# Shaping a minibinder against ThiS

The surface that this binder covers on ThiS, a sulfur carrier protein from Clostridium, spans strands, neighbouring loops and a little helix. It combines exposed hydrophobic side chains with several glutamates and other polar residues.

The target sequence is: MQVNGKEYALKENRSLIDLLRELKVDPNRIVVEINYEIVNREDIEGRLLNEDDSIEIISFMGGGSR

The starting binder, 84 residues long, is: GPLTPEQQRAYAAAEILGAFLERRQGFNPQEVEDFKQDLVRELFKLYARPGATEREFYSLIIKVMKKHIRRAKARQAAEAKLNQ

The binder meets the target through its first and third helices. Each variant is made from the working design, the best one so far, and compared with it. All structures and binding effects here are computed rather than measured, and may be mistaken.

## 1. Ile62Pro

What does Ile62Pro do in the binder's third helix? It is predicted to boost binding. Isoleucine rests against target Val31 and Ile38, whereas proline meets Ile38 and Asn40. Binder Lys63 and Lys66 gain polar contacts, while Arg23 and Tyr58 give some up. Proline usually strains a helix, but its compactness may suit this spot. The change is carried forward.

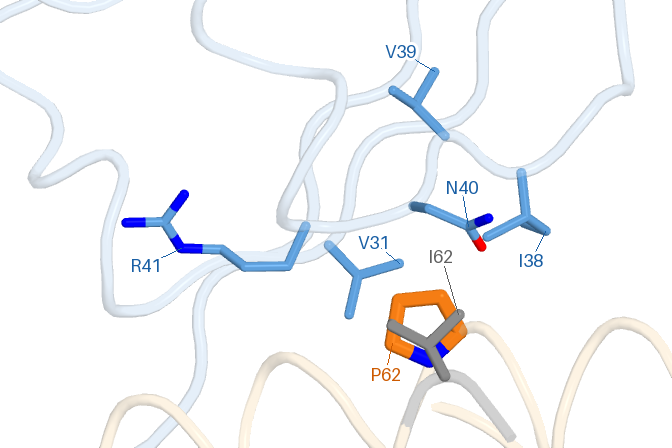
Ile62Pro, with the old side chain gray, the new one orange, and target residues including Val31, Ile38 and Asn40 blue. Here and below, any dashes link polar atoms that lie close in one sampled model; the text counts only contacts that most of the models share.

## 2. Phe20Leu

How does Phe20Leu fare in the first helix? It underperforms in silico and is set aside. Phenylalanine lies across target Glu33, Glu56 and Ile58, and leucine no longer reaches Glu33. Both are hydrophobic, so the broad, flat ring probably covers this stretch of strands better.

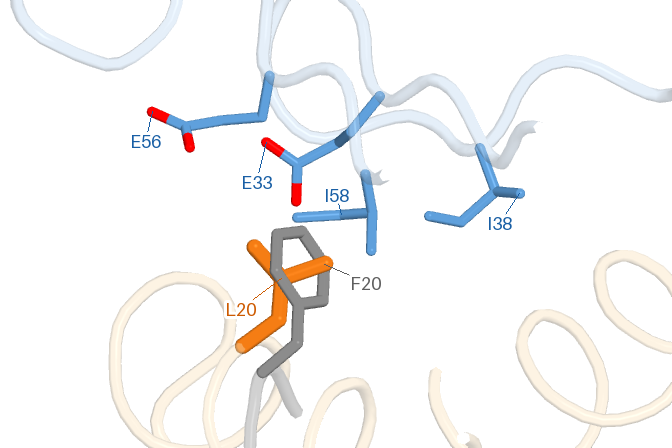
Phe20Leu beside target Glu33, Glu56 and Ile58.

## 3. Ala13Leu and Lys63Arg

What happens when Ala13Leu in the first helix accompanies Lys63Arg in the third? The variant is predicted to bind worse, and neither change stays. Leucine touches target Phe60 as alanine does, but binder Ile16 and Leu17 lose their hold on that ring. Arginine also drops lysine's salt bridge to target Glu42. Either change could be responsible.

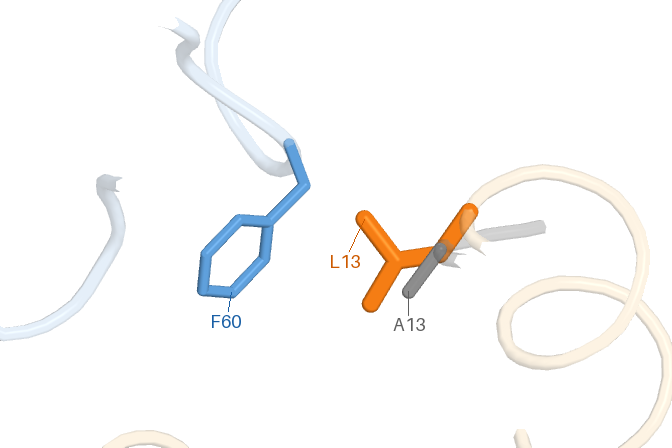
Ala13Leu next to target Phe60.

## 4. Ile69Phe

What follows from Ile69Phe in the third helix? Predicted binding diminishes sharply, so isoleucine remains. It nestles against target Ile38, whereas phenylalanine leaves that residue and only grazes target Tyr36. The rigid ring apparently cannot settle where the branched side chain fits.

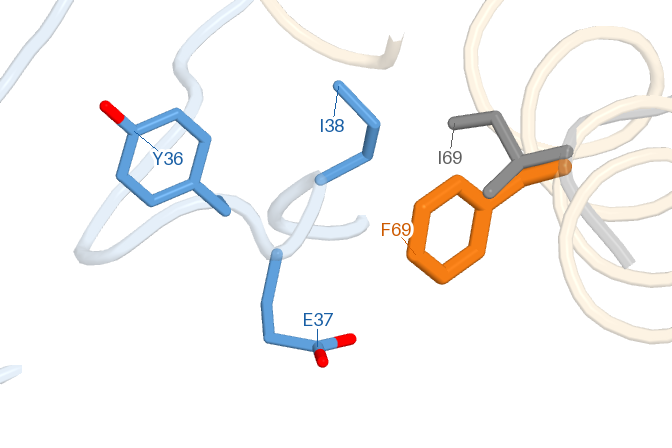
Ile69Phe near target Tyr36, Glu37 and Ile38.

## 5. Gln25Ile

Does Gln25Ile, in the first helix, make a difference? It is predicted to be tolerated, with no gain, and is not adopted. Glutamine's hydrogen bonds to target Glu33 and the backbone of Tyr36 give way to packing against Tyr36. New hydrogen bonds may compensate, from binder Arg24 to target Ser54 and from binder Lys73 to the Tyr36 backbone.

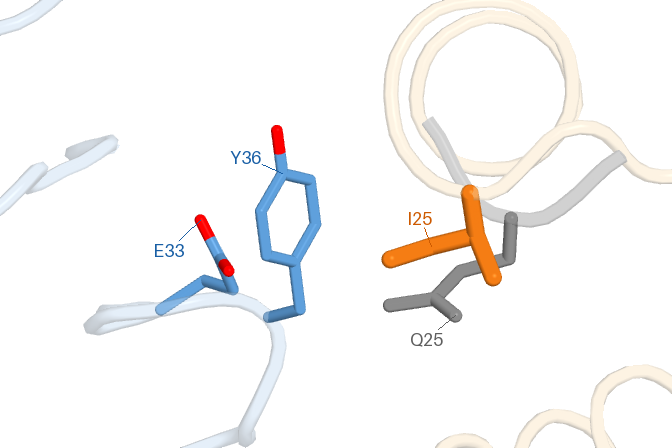
Gln25Ile with target Glu33 and Tyr36.

## 6. Arg9Glu

What does reversing a charge with Arg9Glu do early in the first helix? Predicted binding stays about level, and the working design stands. Arginine leans on target Met61, which glutamate only brushes, suggesting that this contact contributes little.

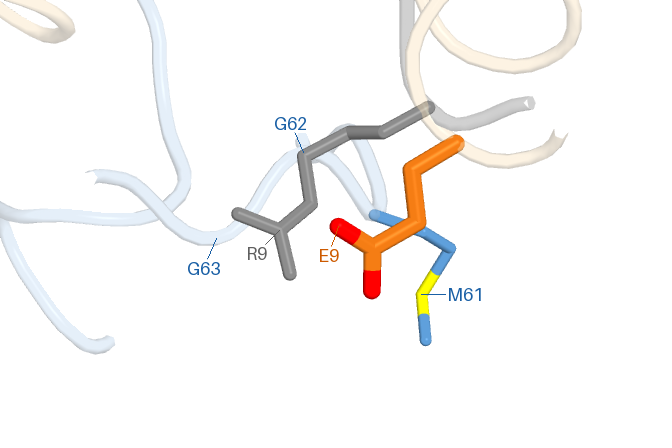
Arg9Glu near target Met61, Gly62 and Gly63.

## 7. Ala13Trp and Phe20Lys

How does the first helix take Ala13Trp together with Phe20Lys? The pair is predicted to be severely damaging and is dropped. Tryptophan extends beyond alanine's partner, target Phe60, to Ile30, Val31, Ile58 and Ser59. Lysine keeps target Ile58 and forms a salt bridge with Glu56, but loses the ring's contact with Glu33. Crowding by tryptophan, loss of the phenylalanine ring, or both may outweigh the added contacts.

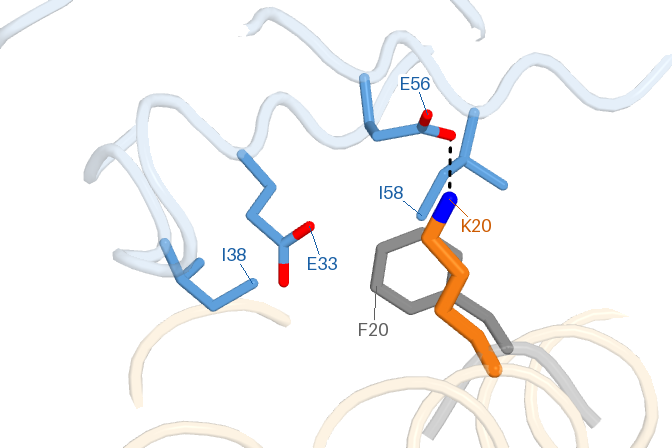
Phe20Lys among target Glu33, Glu56 and Ile58.

## 8. Ser59Trp

What comes of adding bulk to the third helix with Ser59Trp? The variant performs about the same in silico and is not kept. Serine touches target Arg41, while tryptophan lies against Glu42 instead. There seems to be room for a large side chain here, but little reward.

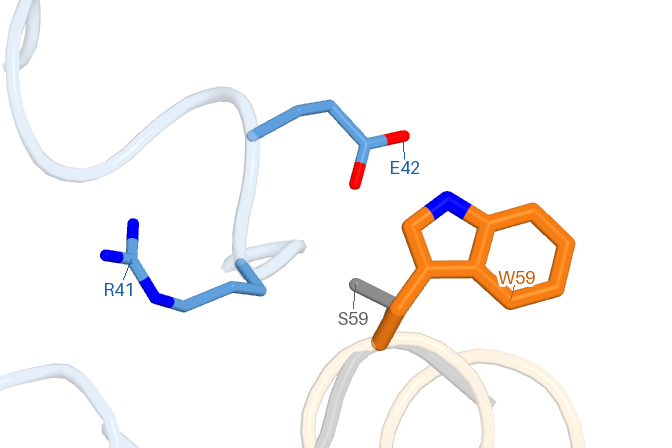
Ser59Trp beside target Arg41 and Glu42.

## 9. Met65Gln

How does Met65Gln affect the third helix? It is predicted to diminish binding greatly, so methionine stays. In the working design it spans target Val31 and Ile38, while glutamine reaches only Ile38. A polar amide is probably a poor partner for these hydrophobic residues, even though binder Arg23 regains a salt bridge to target Glu56.

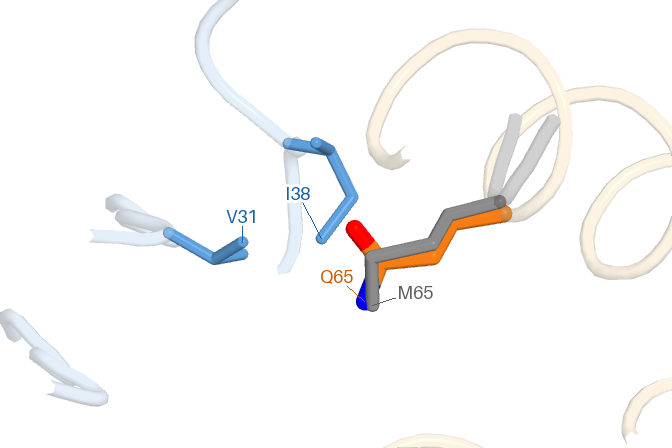
Met65Gln with target Val31 and Ile38.

## 10. Phe20Lys and Ser59Tyr

What if Phe20Lys comes with Ser59Tyr? This variant underperforms by a wide margin in silico and is discarded. Lysine retains target Ile58 and forms salt bridges with Glu33 and Glu56, while tyrosine keeps serine's contact with target Arg41. However, binder Arg24 stops packing against target Glu56, and binder Met65 leaves target Val31. Neither change is isolated, though a second large drop involving Lys20 suggests that charge pairing cannot replace the ring.

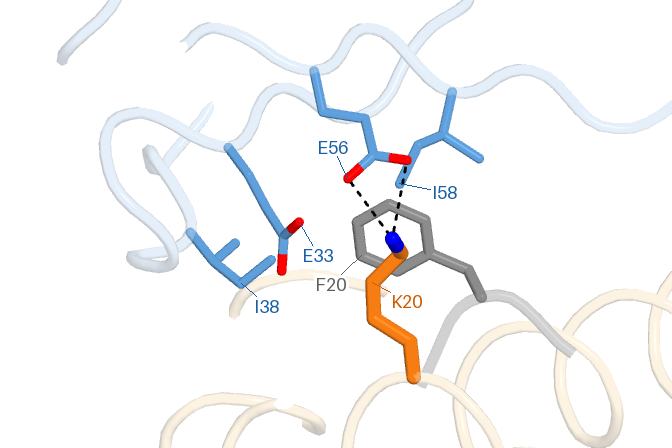
Phe20Lys with target Glu33, Ile38, Glu56 and Ile58.

## 11. Tyr58Gln and Lys73Arg

What do Tyr58Gln and Lys73Arg do together in the third helix? They are predicted to be advantageous, and both enter the working design. Tyrosine contacts target Asn28, Arg29, Ile30 and Phe60, while the slimmer glutamine sits against Asn28 and Arg41, polar neighbours that may suit its amide. Where lysine has no lasting partner, Arg73 forms a salt bridge with target Glu37 and a hydrogen bond to the Tyr36 backbone. This variant alone cannot divide the credit.

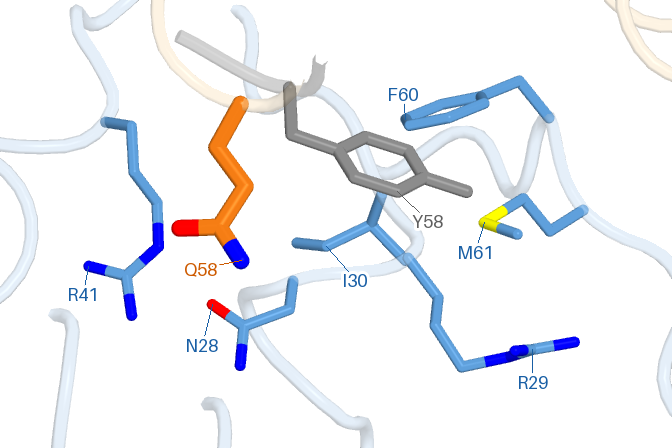
Tyr58Gln amid target Asn28, Arg29, Ile30, Arg41 and Phe60.

## 12. Phe20Ile and Arg24Met

How do Phe20Ile and Arg24Met fare, a turn apart in the first helix? The variant is predicted to bind far worse and is left behind. In the working design, Arg24 lies against target Tyr36 and forms salt bridges with Glu33 and Glu56, the glutamates that binder Phe20 covers. The changes remove both charge and ring, but the modelled placement is too uncertain to show what the new side chains touch.

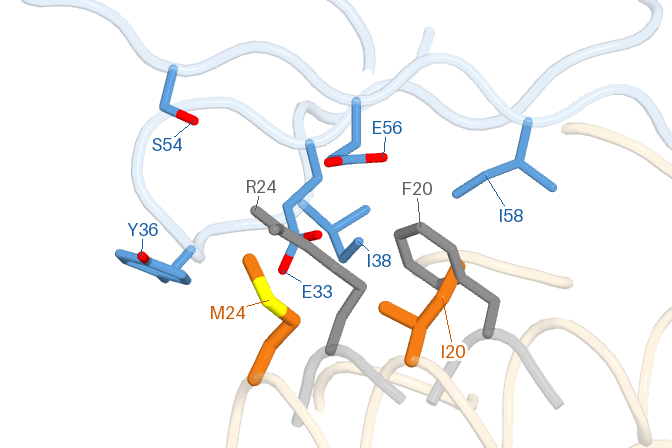
Arg24Met and Phe20Ile near target Glu33, Tyr36, Glu56 and Ile58.

## 13. Phe20Tyr

What does adding a hydroxyl through Phe20Tyr do? The change is predicted to be tolerated, without enough difference to displace phenylalanine. Tyrosine keeps target Glu33 and Ile58, trades Glu56 for Ile38, and forms a hydrogen bond to Glu33 as binder Gln25 loses its own. Set beside the leucine result, this points to a preference for an aromatic ring.

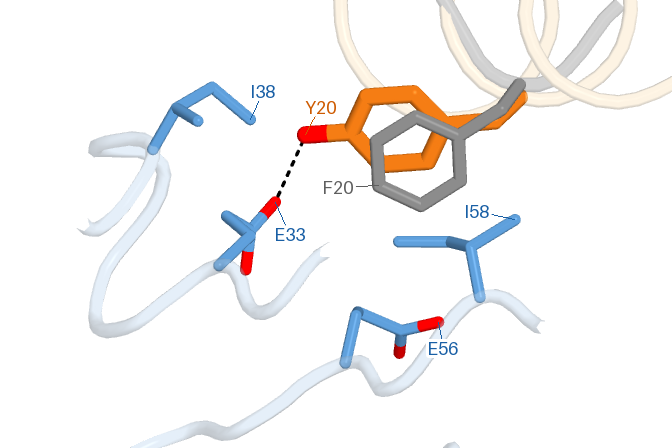
Phe20Tyr beside target Glu33, Ile38, Glu56 and Ile58.

## 14. Arg23Lys and Arg24Phe

What is the effect of Arg23Lys with Arg24Phe in the first helix? Predicted binding falls steeply, and both arginines stay. Lysine loses Arg23's salt bridge to target Glu56. Phenylalanine still touches Glu56, but gives up Arg24's salt bridges and its packing with target Glu33 and Tyr36. Together, the changes probably leave this acidic patch short of positive partners.

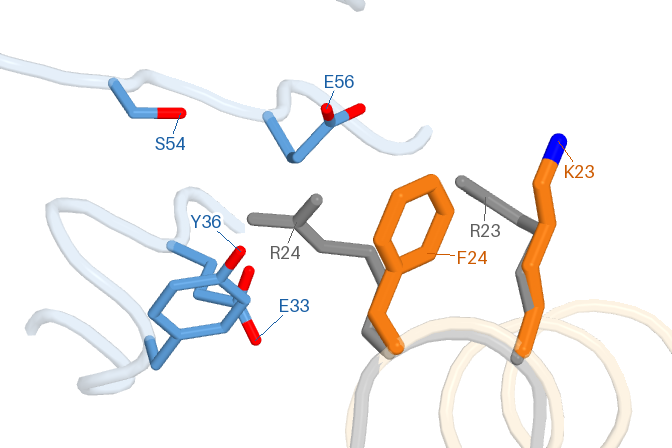
Arg24Phe and Arg23Lys with target Glu33, Tyr36 and Glu56.

## 15. Pro62Val

How does Pro62Val compare in the third helix? It outperforms the working design in silico and is carried forward. Valine keeps proline's contact with target Ile38 but not Asn40. Elsewhere, binder Glu54 gains a salt bridge to target Arg29 and touches Met61, though it also nears the like-charged Asp26. Valine is smaller than the original isoleucine and, unlike proline, can donate a helical backbone hydrogen bond, which may explain its advantage.

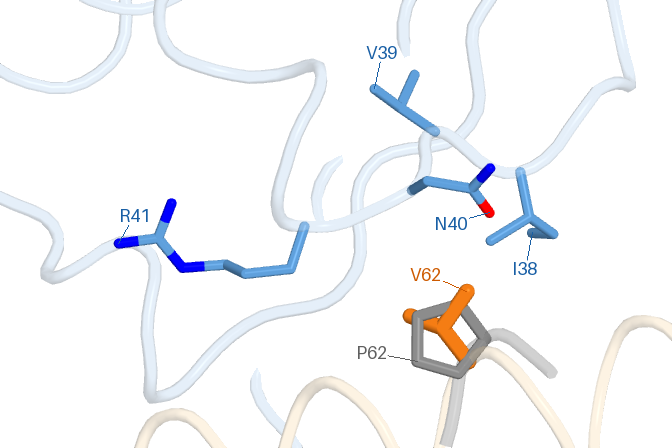
Pro62Val near target Ile38, Val39 and Asn40.

## 16. Arg73Lys

What happens when Arg73Lys restores the starting residue? Predicted binding hardly moves, and the working design keeps arginine. Lysine loses both the salt bridge to target Glu37 and the hydrogen bond to the Tyr36 backbone, so these appear dispensable. By inference, Tyr58Gln supplies most of the benefit in variant 11.

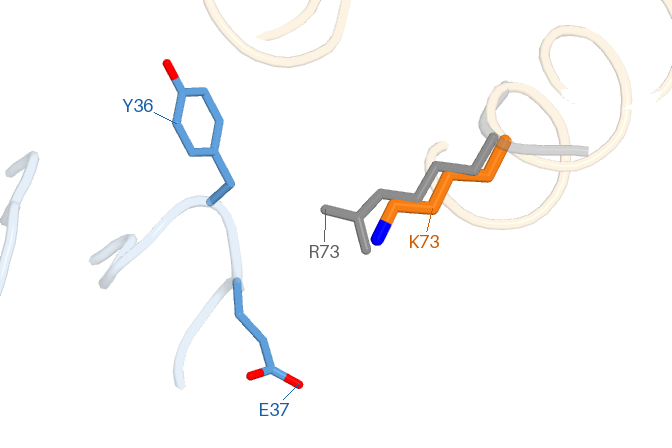
Arg73Lys beside target Tyr36 and Glu37.

## 17. Arg23Asn

Does Arg23Asn matter to the first helix? The variant is predicted to bind about equally well and is not taken up. Arginine's salt bridge to target Glu56 disappears, and asparagine finds no stable partner. That makes the loss of binder Arg24 the likelier cause of the drop in variant 14.

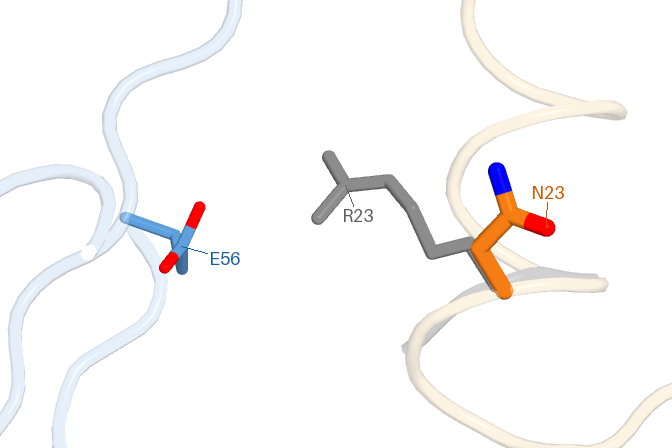
Arg23Asn next to target Glu56.

## 18. Phe20Arg and Lys66Gly

What results from Phe20Arg in the first helix and Lys66Gly in the third? The pair is predicted to diminish binding and is dropped. Arginine forms a salt bridge with target Glu56 and touches Ile58, but lacks the ring's contact with Glu33. Glycine forfeits lysine's packing against target Ile38 and its hydrogen bonds to Asn40 and the Ile38 backbone, and may loosen the helix. The two effects cannot be separated here.

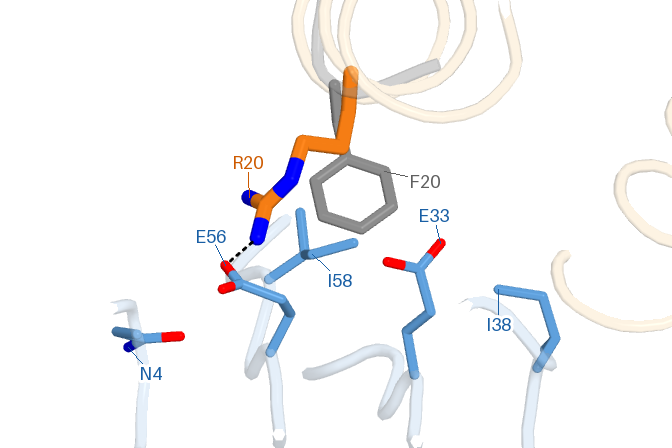
Phe20Arg among target Glu33, Glu56 and Ile58.

## 19. Gln58Trp

How does the third helix take Gln58Trp? The variant underperforms in silico, so glutamine stays. In the working design it touches target Asn28, Arg41 and Phe60 and forms a hydrogen bond to the Ile30 backbone. Tryptophan spreads onto target Arg29, Ile30, Val31 and Ser59, but loses Asn28 and that bond. As with tyrosine, a bulky ring seems less suited here than a slender amide.

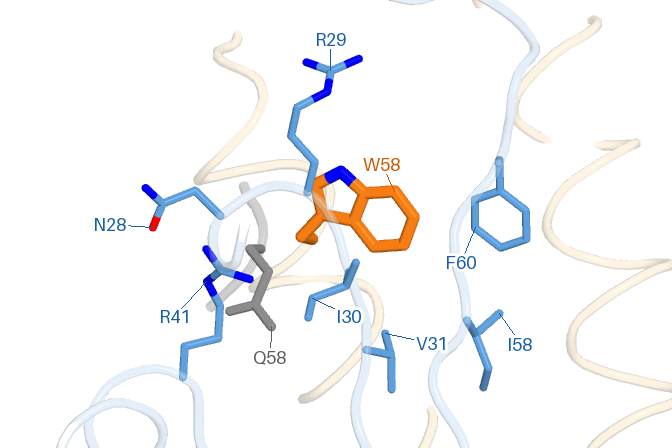
Gln58Trp amid target Asn28, Ile30, Val31, Arg41 and Phe60.

## What this target wants from a binder

The best design overall is: GPLTPEQQRAYAAAEILGAFLERRQGFNPQEVEDFKQDLVRELFKLYARPGATEREFQSLIVKVMKKHIRRARARQAAEAKLNQ

It differs from the start by Tyr58Gln, Ile62Val and Lys73Arg, and is predicted to bind far better, with a confidently modelled interface.

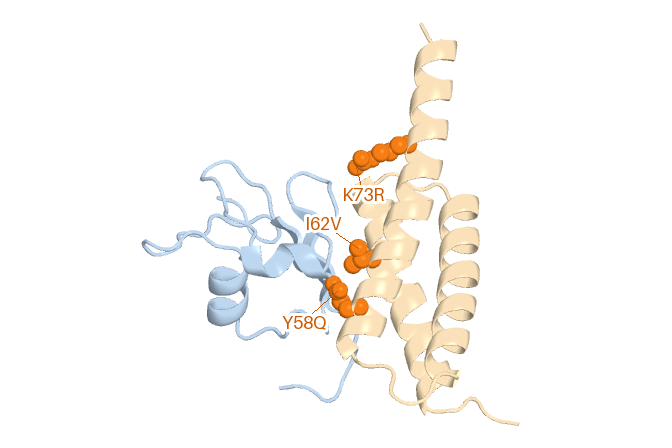
The final complex, with the target pale blue, the binder pale orange and side chains that differ from the start as orange spheres.

On the binder's first helix, the predictions favor an aromatic ring at position 20, over target Glu33 and Ile58. They also appear to favor arginine at 24, paired with target Glu33 and Glu56. Binder Ala13, Ile16 and Leu17 gather around target Phe60.

On the third helix, they favor glutamine at 58, compact valine at 62, and methionine at 65 and isoleucine at 69 against the target's hydrophobic Val31 and Ile38. Binder positions 9, 23, 25, 59 and 73 each tolerate the single change tried there.

The predictions argue against leucine at 20, tryptophan at 58, a polar amide at 65 and phenylalanine at 69. Enlarging Ala13, placing a positive charge at 20 and removing the Arg24 or Lys66 side chain also look unfavorable, although that evidence comes only from paired changes.